An arginine, set in a loop just past the end of a strand, marked the binding site on the FeoA-like domain-containing protein of a ferrous iron transporter from Myxococcia. All structures and binding effects described here were computed, not measured.

Target sequence: MTSPQPASAPPSPPPMPQPETLDRIPRGGLVRVLDIEGSVGGDPIARRLGDLGIREGVAIEVIRRAPLGDPTVFELHGYQLCLRRSESARVRVAIDRAKPART

Starting minibinder: GPVEYDEDGNASVAISEKNLEKLMEKLPENVHDLIYKKKKGTGYVILKNGKKIRLRVFKDPSKEKPVSWEELLEVIKKLAQ

This is the structural model for those sequences.
């Protein structure tokens, strides 16, 4: 018949380990992509990032930042990709807990 | 030569490692994306209008003289028009 709705808002999304974006990850950081801001709404920048291979579950390493702090070089899929902060700030990430910065 | 154009209006440019690093430190305004495949020694600049520049990153100057930084910027500007 009808599926019952949960008594309150559904438990979703699961708590993110940290609500960080790719632009904030220091050099040497290893992260996994959670989503890209604007991808649901068809934002051209978000679509471009997906075309470059940035998708949910993809591992990204921060290789280096330019001396002025922008752009930043990332590594994914066996190649390096140079992104401006306006682009990398759209990529929401989870820090790889296998190598936490403070352990 | 060090700058070659194909029938689609895309370019292939011989550049030094030094000038690749300069690109990575400050992307020129007309550049949308910069991709580098280190093992192959090739890179790709994708301009905001969709045109591409294949970067042939030279370590061996005996084969082909890389363009200067200024020449690289001129190619980018020309293709971005």
């Amino acid at each position: 018949m009808t599926s019952p709705q949960p008594a309150s808002a559904p438990p979703s999304p699961p708590p993110m380990p940290q609500p960080e974006t790719l632009d904030r990850i220091p050099r040497g950081g290893l992260v996994r992509v959670l989503d890209i801001e604007g991808s649901v709404g068809g934002d051209p920048i978000a679509r471009r990032l997906g075309d470059l291979g940035i998708r949910e579950g993809v591992a990204i390493e921060v290789i280096r930042r330019a001396p002025l702090g922008d752009p930043t070089v990332f590594e994914l899929h066996g190649y390096q990709l140079c992104l401006r902060r306006s682009e990398s700030a759209r990529v929401r990430v989870a820090i790889d807990r296998a190598k936490p910065a403070r352990t | 030569g060090p700058v070659e154009y194909d029938e689609d209006g895309n370019a292939s440019v011989a550049i030094s490692e030094k000038n690749l690093e300069k690109l990575m430190e400050k992307l020129p305004e007309n550049v949308h994306d910069l991709i580098y495949k280190k093992k192959k020694g090739t890179g790709y600049v994708i301009l905001k209008n969709g045109k591409k520049i294949r970067l042939r990153v030279f370590k061996d100057p005996s084969k082909e003289k890389p363009v200067s930084w200024e020449e690289l910027l001129e190619v980018i500007k020309k293709l971005a028009q």

That arginine, the target's Arg84, hydrogen-bonded to the backbone of the binder loop spanning Leu27 to Val31. The binder's next strand paired with the target's Gln80 and Cys82, while its first helix lay against the target's Arg64, Pro67 and Val73.

## Trial 1: Leu27 and Glu29

Glutamate in place of the binder's Leu27, with glutamine in place of Glu29, came out far behind in the prediction. Leu27 had rested against the target's Pro71, Cys82 and Arg84, which Glu29 only grazed. The variant could not be docked reliably, and neither mutation could be blamed alone.

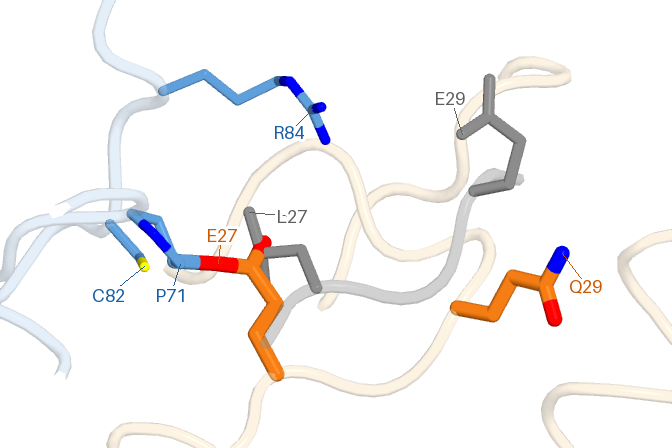
Glu27 and Gln29 with the target's Pro71, Cys82 and Arg84; old side chains are gray, new ones orange and target residues blue. Dashes in these pictures mark polar contacts in a single prediction; only those that persist from model to model count as bonds in the text.

## Trial 2: Lys18

Glutamate in place of the binder's Lys18 left predicted binding about the same. Neither side chain at this helix position consistently reached the target.

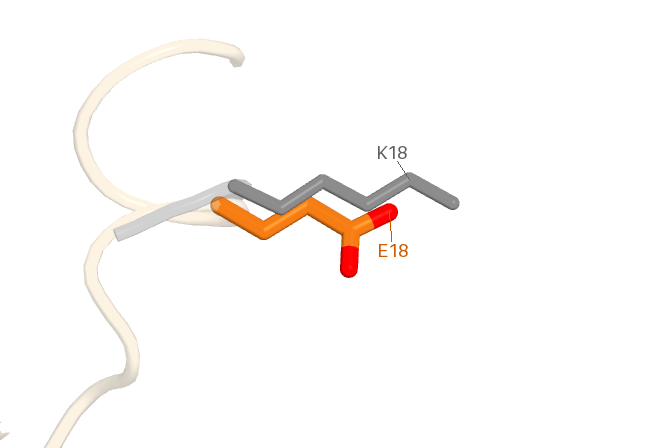
Glutamate in place of Lys18, with no target residue near enough to draw.

## Trial 3: Leu34

With isoleucine in place of the binder's Leu34, the modelled interaction got stronger, and the mutation was kept. The backbone hydrogen bond to the target's Cys82 survived, although packing against it was lost. The binder's Asp33 and Lys37 newly met the target's Leu83 and Tyr79, respectively. Beta-branched residues favor strands, so isoleucine may have steadied the pairing.

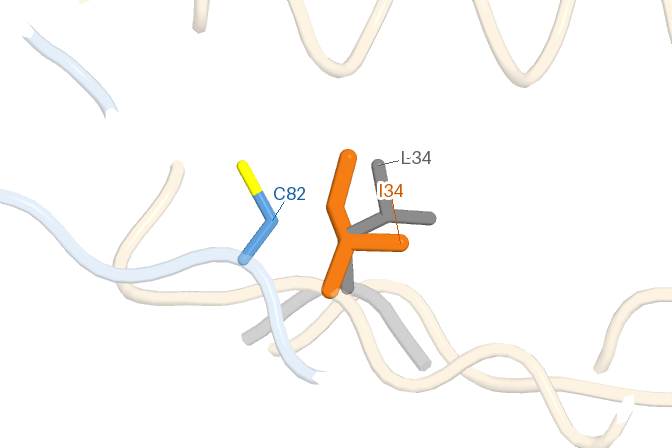
Isoleucine in place of Leu34, beside the target's Cys82.

## Trial 4: Tyr36

Arginine in place of the binder's Tyr36 was expected to reduce affinity. The backbone still bonded to the target's Gln80, but the newly gained contacts with Leu83 and Tyr79 disappeared. An aromatic side chain perhaps held this strand in position better.

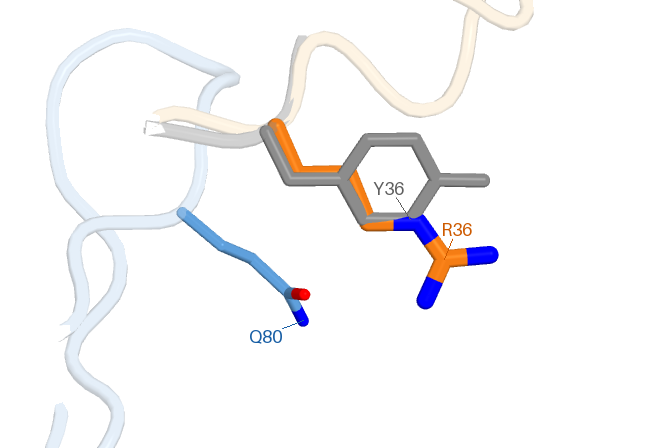
Arginine in place of Tyr36, beside the target's Gln80.

## Trial 5: Lys37 and Lys52

Serine in place of the binder's Lys37, with isoleucine in place of Lys52, underperformed badly in silico. Lys37 had leaned on the target's Tyr79, whereas Lys52 had made no lasting contact. No credible complex emerged, leaving the cause unresolved.

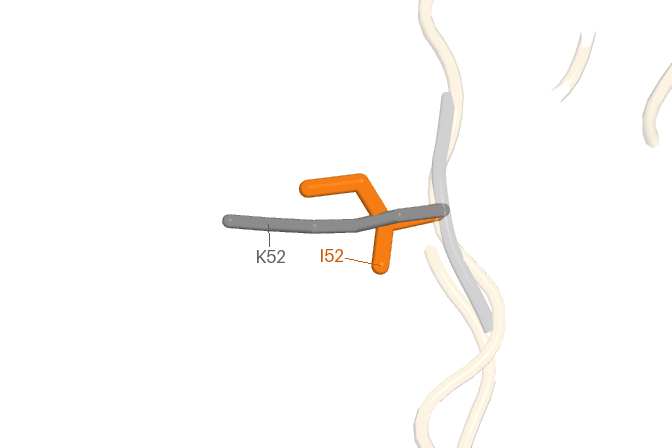
Isoleucine in place of Lys52, overlaid on the earlier design's pose, with no target residue near enough to draw.

## Trial 6: Met24 and Glu29

Isoleucine in place of the binder's Met24 and aspartate in place of Glu29 were together predicted to diminish binding sharply. The binding mode became uncertain. Flexible Met24 had reached the target's Val73 and Cys82, which a shorter, branched side chain might not manage, but the mutation at Glu29 could also have been responsible.

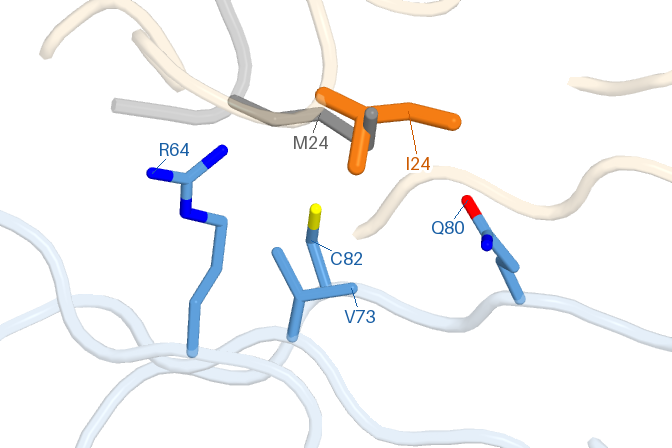
Isoleucine in place of Met24, with the target's Arg64, Val73, Gln80 and Cys82.

## Trial 7: Phe58

Tyrosine in place of the binder's Phe58 made no appreciable difference in silico. Neither ring engaged the target.

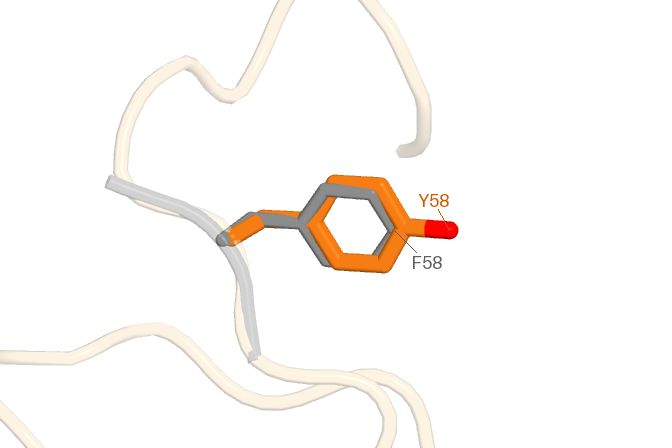
Tyrosine in place of Phe58, with no target residue near enough to draw.

## Trial 8: Lys48

The modelled interaction got weaker with leucine in place of the binder's Lys48. A positive charge near the target's Arg84 was removed, and the binder's His32 gained contact with the target's Glu87. Neither change explained the loss.

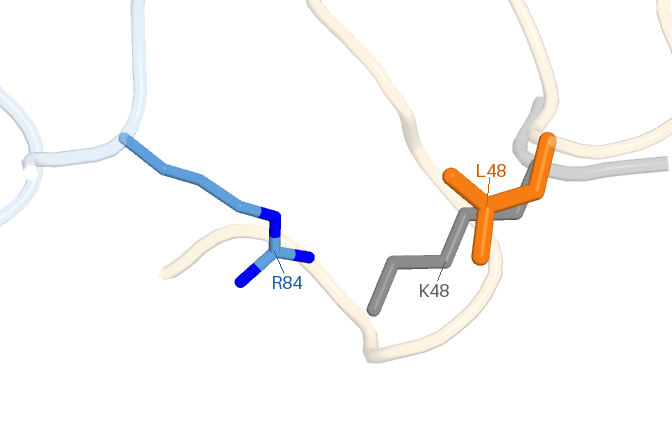
Leucine in place of Lys48, with the target's Arg84.

## Trial 9: Leu27

Lysine in place of the binder's Leu27 was expected to reduce affinity greatly. It lost the target's Pro71 and brought a positive charge up to Arg84. Although the binder's helix gained contacts, backbone hydrogen bonds from the binder's Val31 to Arg84 and Ile34 to Cys82 broke. Repulsion and poorer nonpolar packing plausibly disturbed both loop and strand.

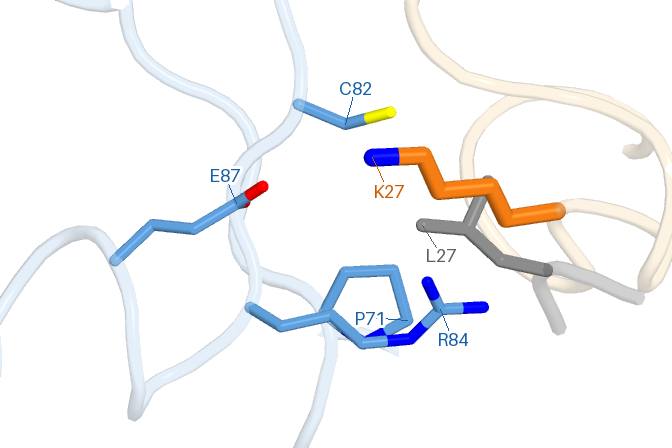
Lysine in place of Leu27, with the target's Pro71, Cys82, Arg84 and Glu87.

## Trial 10: Asp33 and Tyr36

Leucine in place of the binder's Asp33, with phenylalanine in place of Tyr36, came out level in the prediction. Leu33 still touched the target's Leu52 and Leu83, shedding both a salt bridge to Arg48 and an unfavorable approach to Glu87. These effects may have cancelled. Phe36 kept the backbone bond to the target's Gln80.

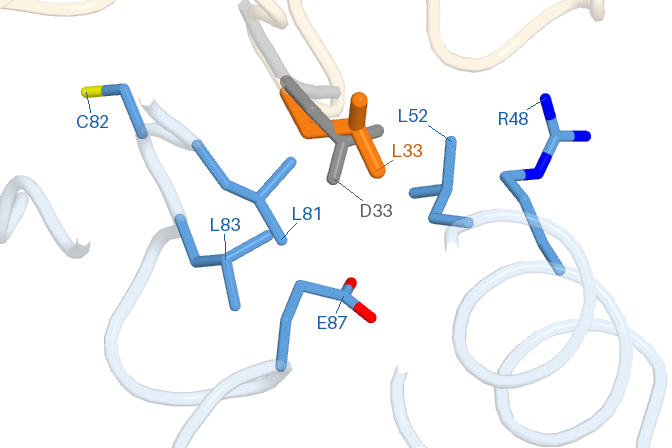
Leucine in place of Asp33, with the target's Arg48, Leu52, Leu81, Cys82, Leu83 and Glu87.

## Trial 11: Leu27 and His32

Methionine in place of the binder's Leu27, with phenylalanine in place of His32, outperformed the best design so far in silico, and both were carried forward. Met27 retained the target's Pro71, Cys82 and Arg84, and its backbone bonded to Arg84. Phe32 gave up histidine's hydrogen bond to the target's Arg48 but spread across Ile45, Arg48 and Glu87. Broader nonpolar contact may have helped, though the credit could not be divided.

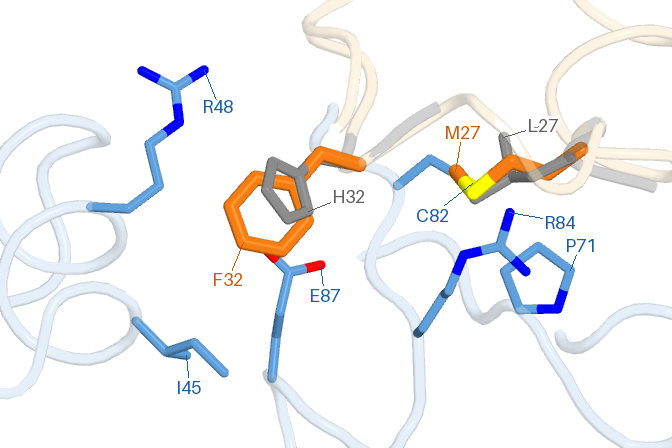
Met27 and Phe32 with the target's Ile45, Arg48, Pro71, Cys82, Arg84 and Glu87.

## Trial 12: Asp33

Alanine in place of the binder's Asp33 was predicted to boost binding greatly and was adopted. The salt bridge to the target's Arg48 went, as did the charge near Glu87, and alanine merely brushed Leu52, Leu81, Cys82 and Leu83. The binder's Ile35 lost the target's Leu52, but Phe32 now reached both Leu49 and Leu52, and the binder's Leu47 formed a backbone hydrogen bond with Arg48. A small, uncharged residue apparently let its neighbors settle closer.

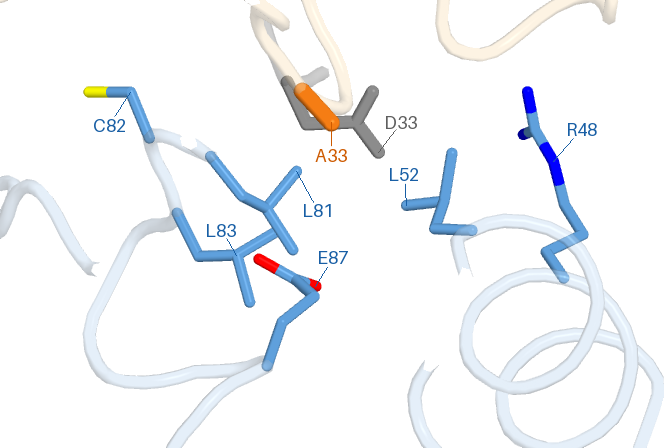
Alanine in place of Asp33, with the target's Arg48, Leu52, Leu81, Cys82, Leu83 and Glu87.

## Trial 13: Met27 and Phe32

With tryptophan in place of the binder's Met27 and glutamate in place of Phe32, the modelled interaction got much weaker. No dependable pose remained. Tryptophan may have been too bulky beside the target's Pro71, or glutamate ill-suited to the leucines and Glu87 that Phe32 had covered.

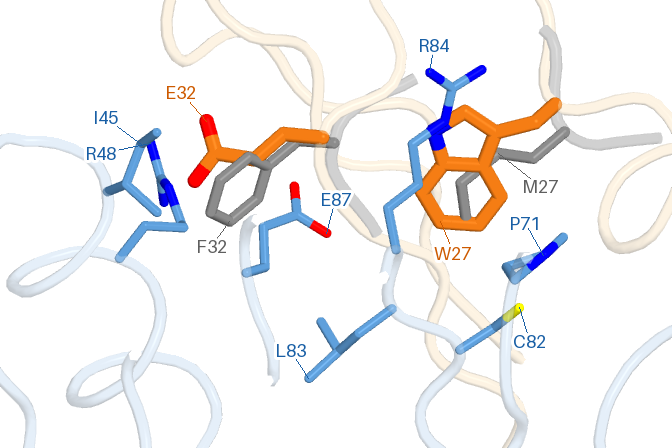
Trp27 and Glu32 with the target's Ile45, Arg48, Pro71, Cys82, Leu83, Arg84 and Glu87.

## Trial 14: Glu21 and Ala33

Methionine in place of the binder's Glu21, with leucine in place of Ala33, came out behind in the prediction. Met21 traded a salt bridge with the target's Arg64 for simple packing. Leu33 pressed against the target's Leu52, Leu81 and Leu83, while Phe32 lost Leu49 and Leu52, and the binder's Lys48 lost a backbone bond to the target's Arg48. This suggested crowding by leucine, although its effect was not isolated.

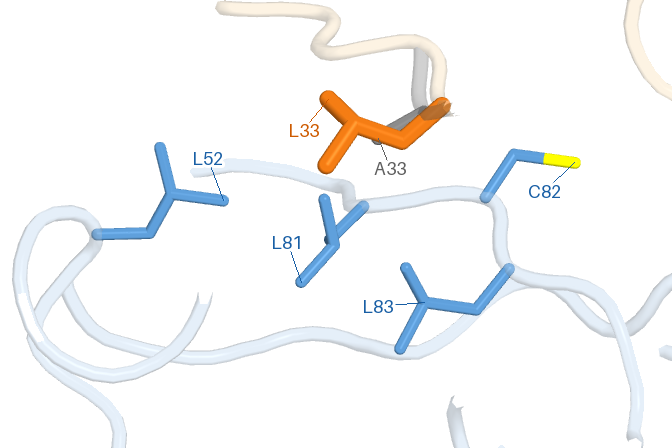
Leucine in place of Ala33, with the target's Leu52, Leu81, Cys82 and Leu83.

## Trial 15: Ala33

Lysine in place of the binder's Ala33 underperformed severely in silico. The variant had no convincing placement, probably because a long, charged side chain could not fit among the target's leucines.

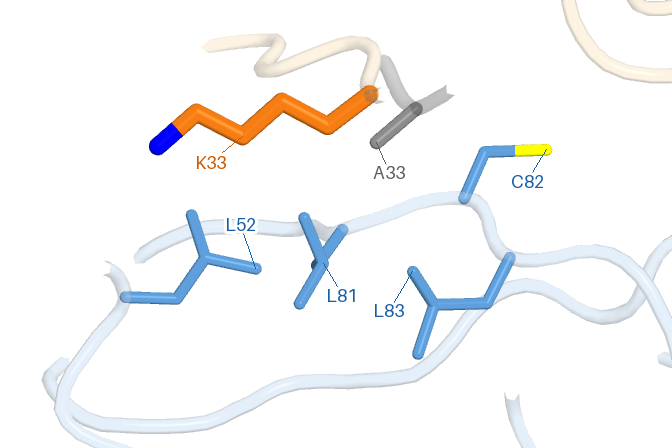
Lysine in place of Ala33, with the target's Leu52, Leu81, Cys82 and Leu83.

## Trial 16: Lys48

Glutamate in place of the binder's Lys48 was expected to leave affinity essentially unchanged. The backbone bond to the target's Arg48 persisted, and packing shifted along the paired strands. As with leucine earlier, removing the positive charge near the target's Arg84 brought no benefit.

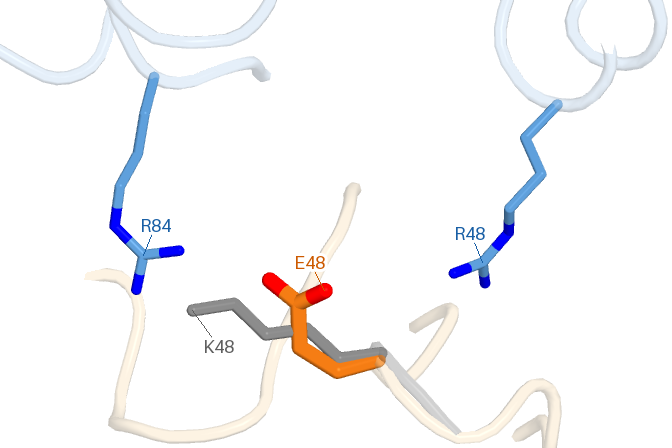
Glutamate in place of Lys48, with the target's Arg48 and Arg84.

## Trial 17: Lys37

The modelled interaction held steady with isoleucine in place of the binder's Lys37. Contact with the target's Tyr79 became faint, suggesting that close packing there was dispensable.

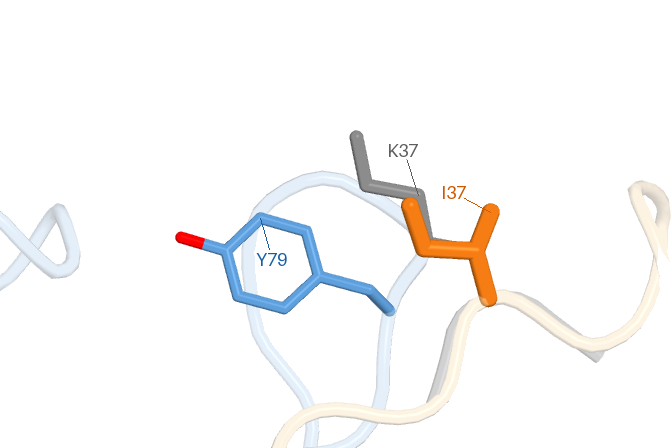
Isoleucine in place of Lys37, beside the target's Tyr79.

## Trial 18: Glu21

Arginine in place of the binder's Glu21 came out about even in the prediction. It lay against the target's Arg64, putting two positive charges where a salt bridge had been. That bridge apparently contributed little.

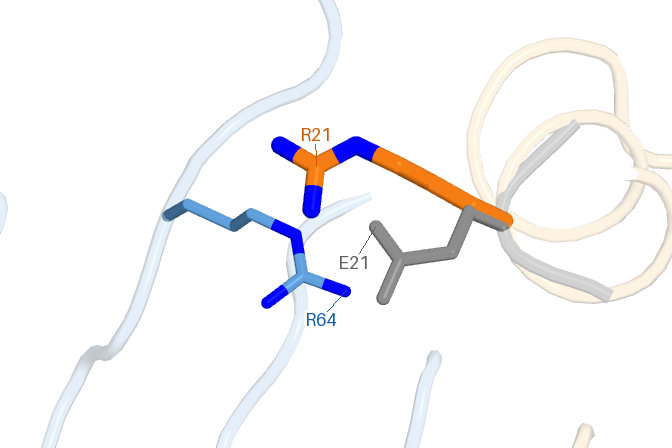
Arginine in place of Glu21, beside the target's Arg64.

## Trial 19: Glu25

Methionine in place of the binder's Glu25 scarcely altered predicted binding. It kept the target's Ala66 and let go of Pro67, so this loop contact seemed forgiving.

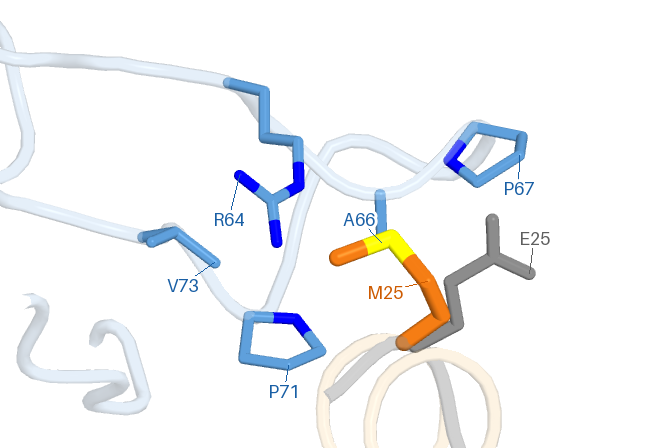
Methionine in place of Glu25, with the target's Arg64, Ala66, Pro67, Pro71 and Val73.

## What the target wanted

The best design overall came from trial 12 and carried Met27, Phe32, Ala33 and Ile34. It came out far ahead of the start in the prediction, with a confidently modelled interface.

Final minibinder: GPVEYDEDGNASVAISEKNLEKLMEKMPENVFAIIYKKKKGTGYVILKNGKKIRLRVFKDPSKEKPVSWEELLEVIKKLAQ

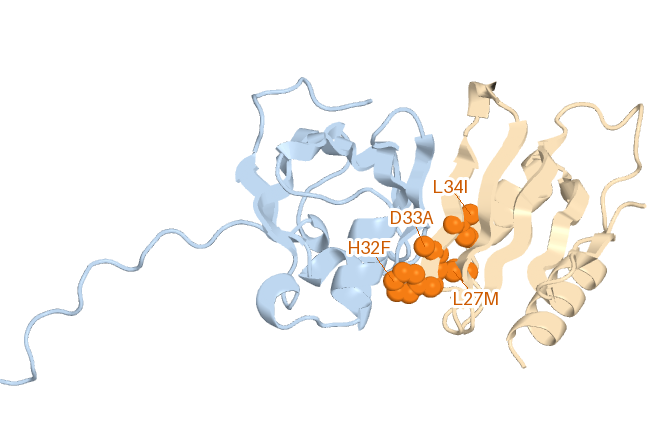
The final complex, with the target pale blue, the binder pale orange and side chains that differ from the start as orange spheres.

The predictions favored backbone hydrogen bonds surrounded by well-fitted nonpolar side chains. The binder's loop held the target's Arg84, and its strand paired with Cys82 and Gln80, best with isoleucine at position 34 and an aromatic residue at 36. Methionine at 24 reached the target's Val73, and methionine or leucine at 27 suited Pro71 and Cys82. Phenylalanine at 32 covered the target's helix from Ile45 to Leu52, apparently given room by alanine at 33.

The predictions disfavored lysine at binder position 27, charge at 33, arginine at 36 and leucine at 48. Bulk at 27 or 33, glutamate at 27 or 32 and isoleucine at 24 were suspect, but were tried only alongside other mutations. Salt bridges to the target's Arg48 and Arg64 appeared expendable, and a close, uncharged fit at the center seemed to matter more.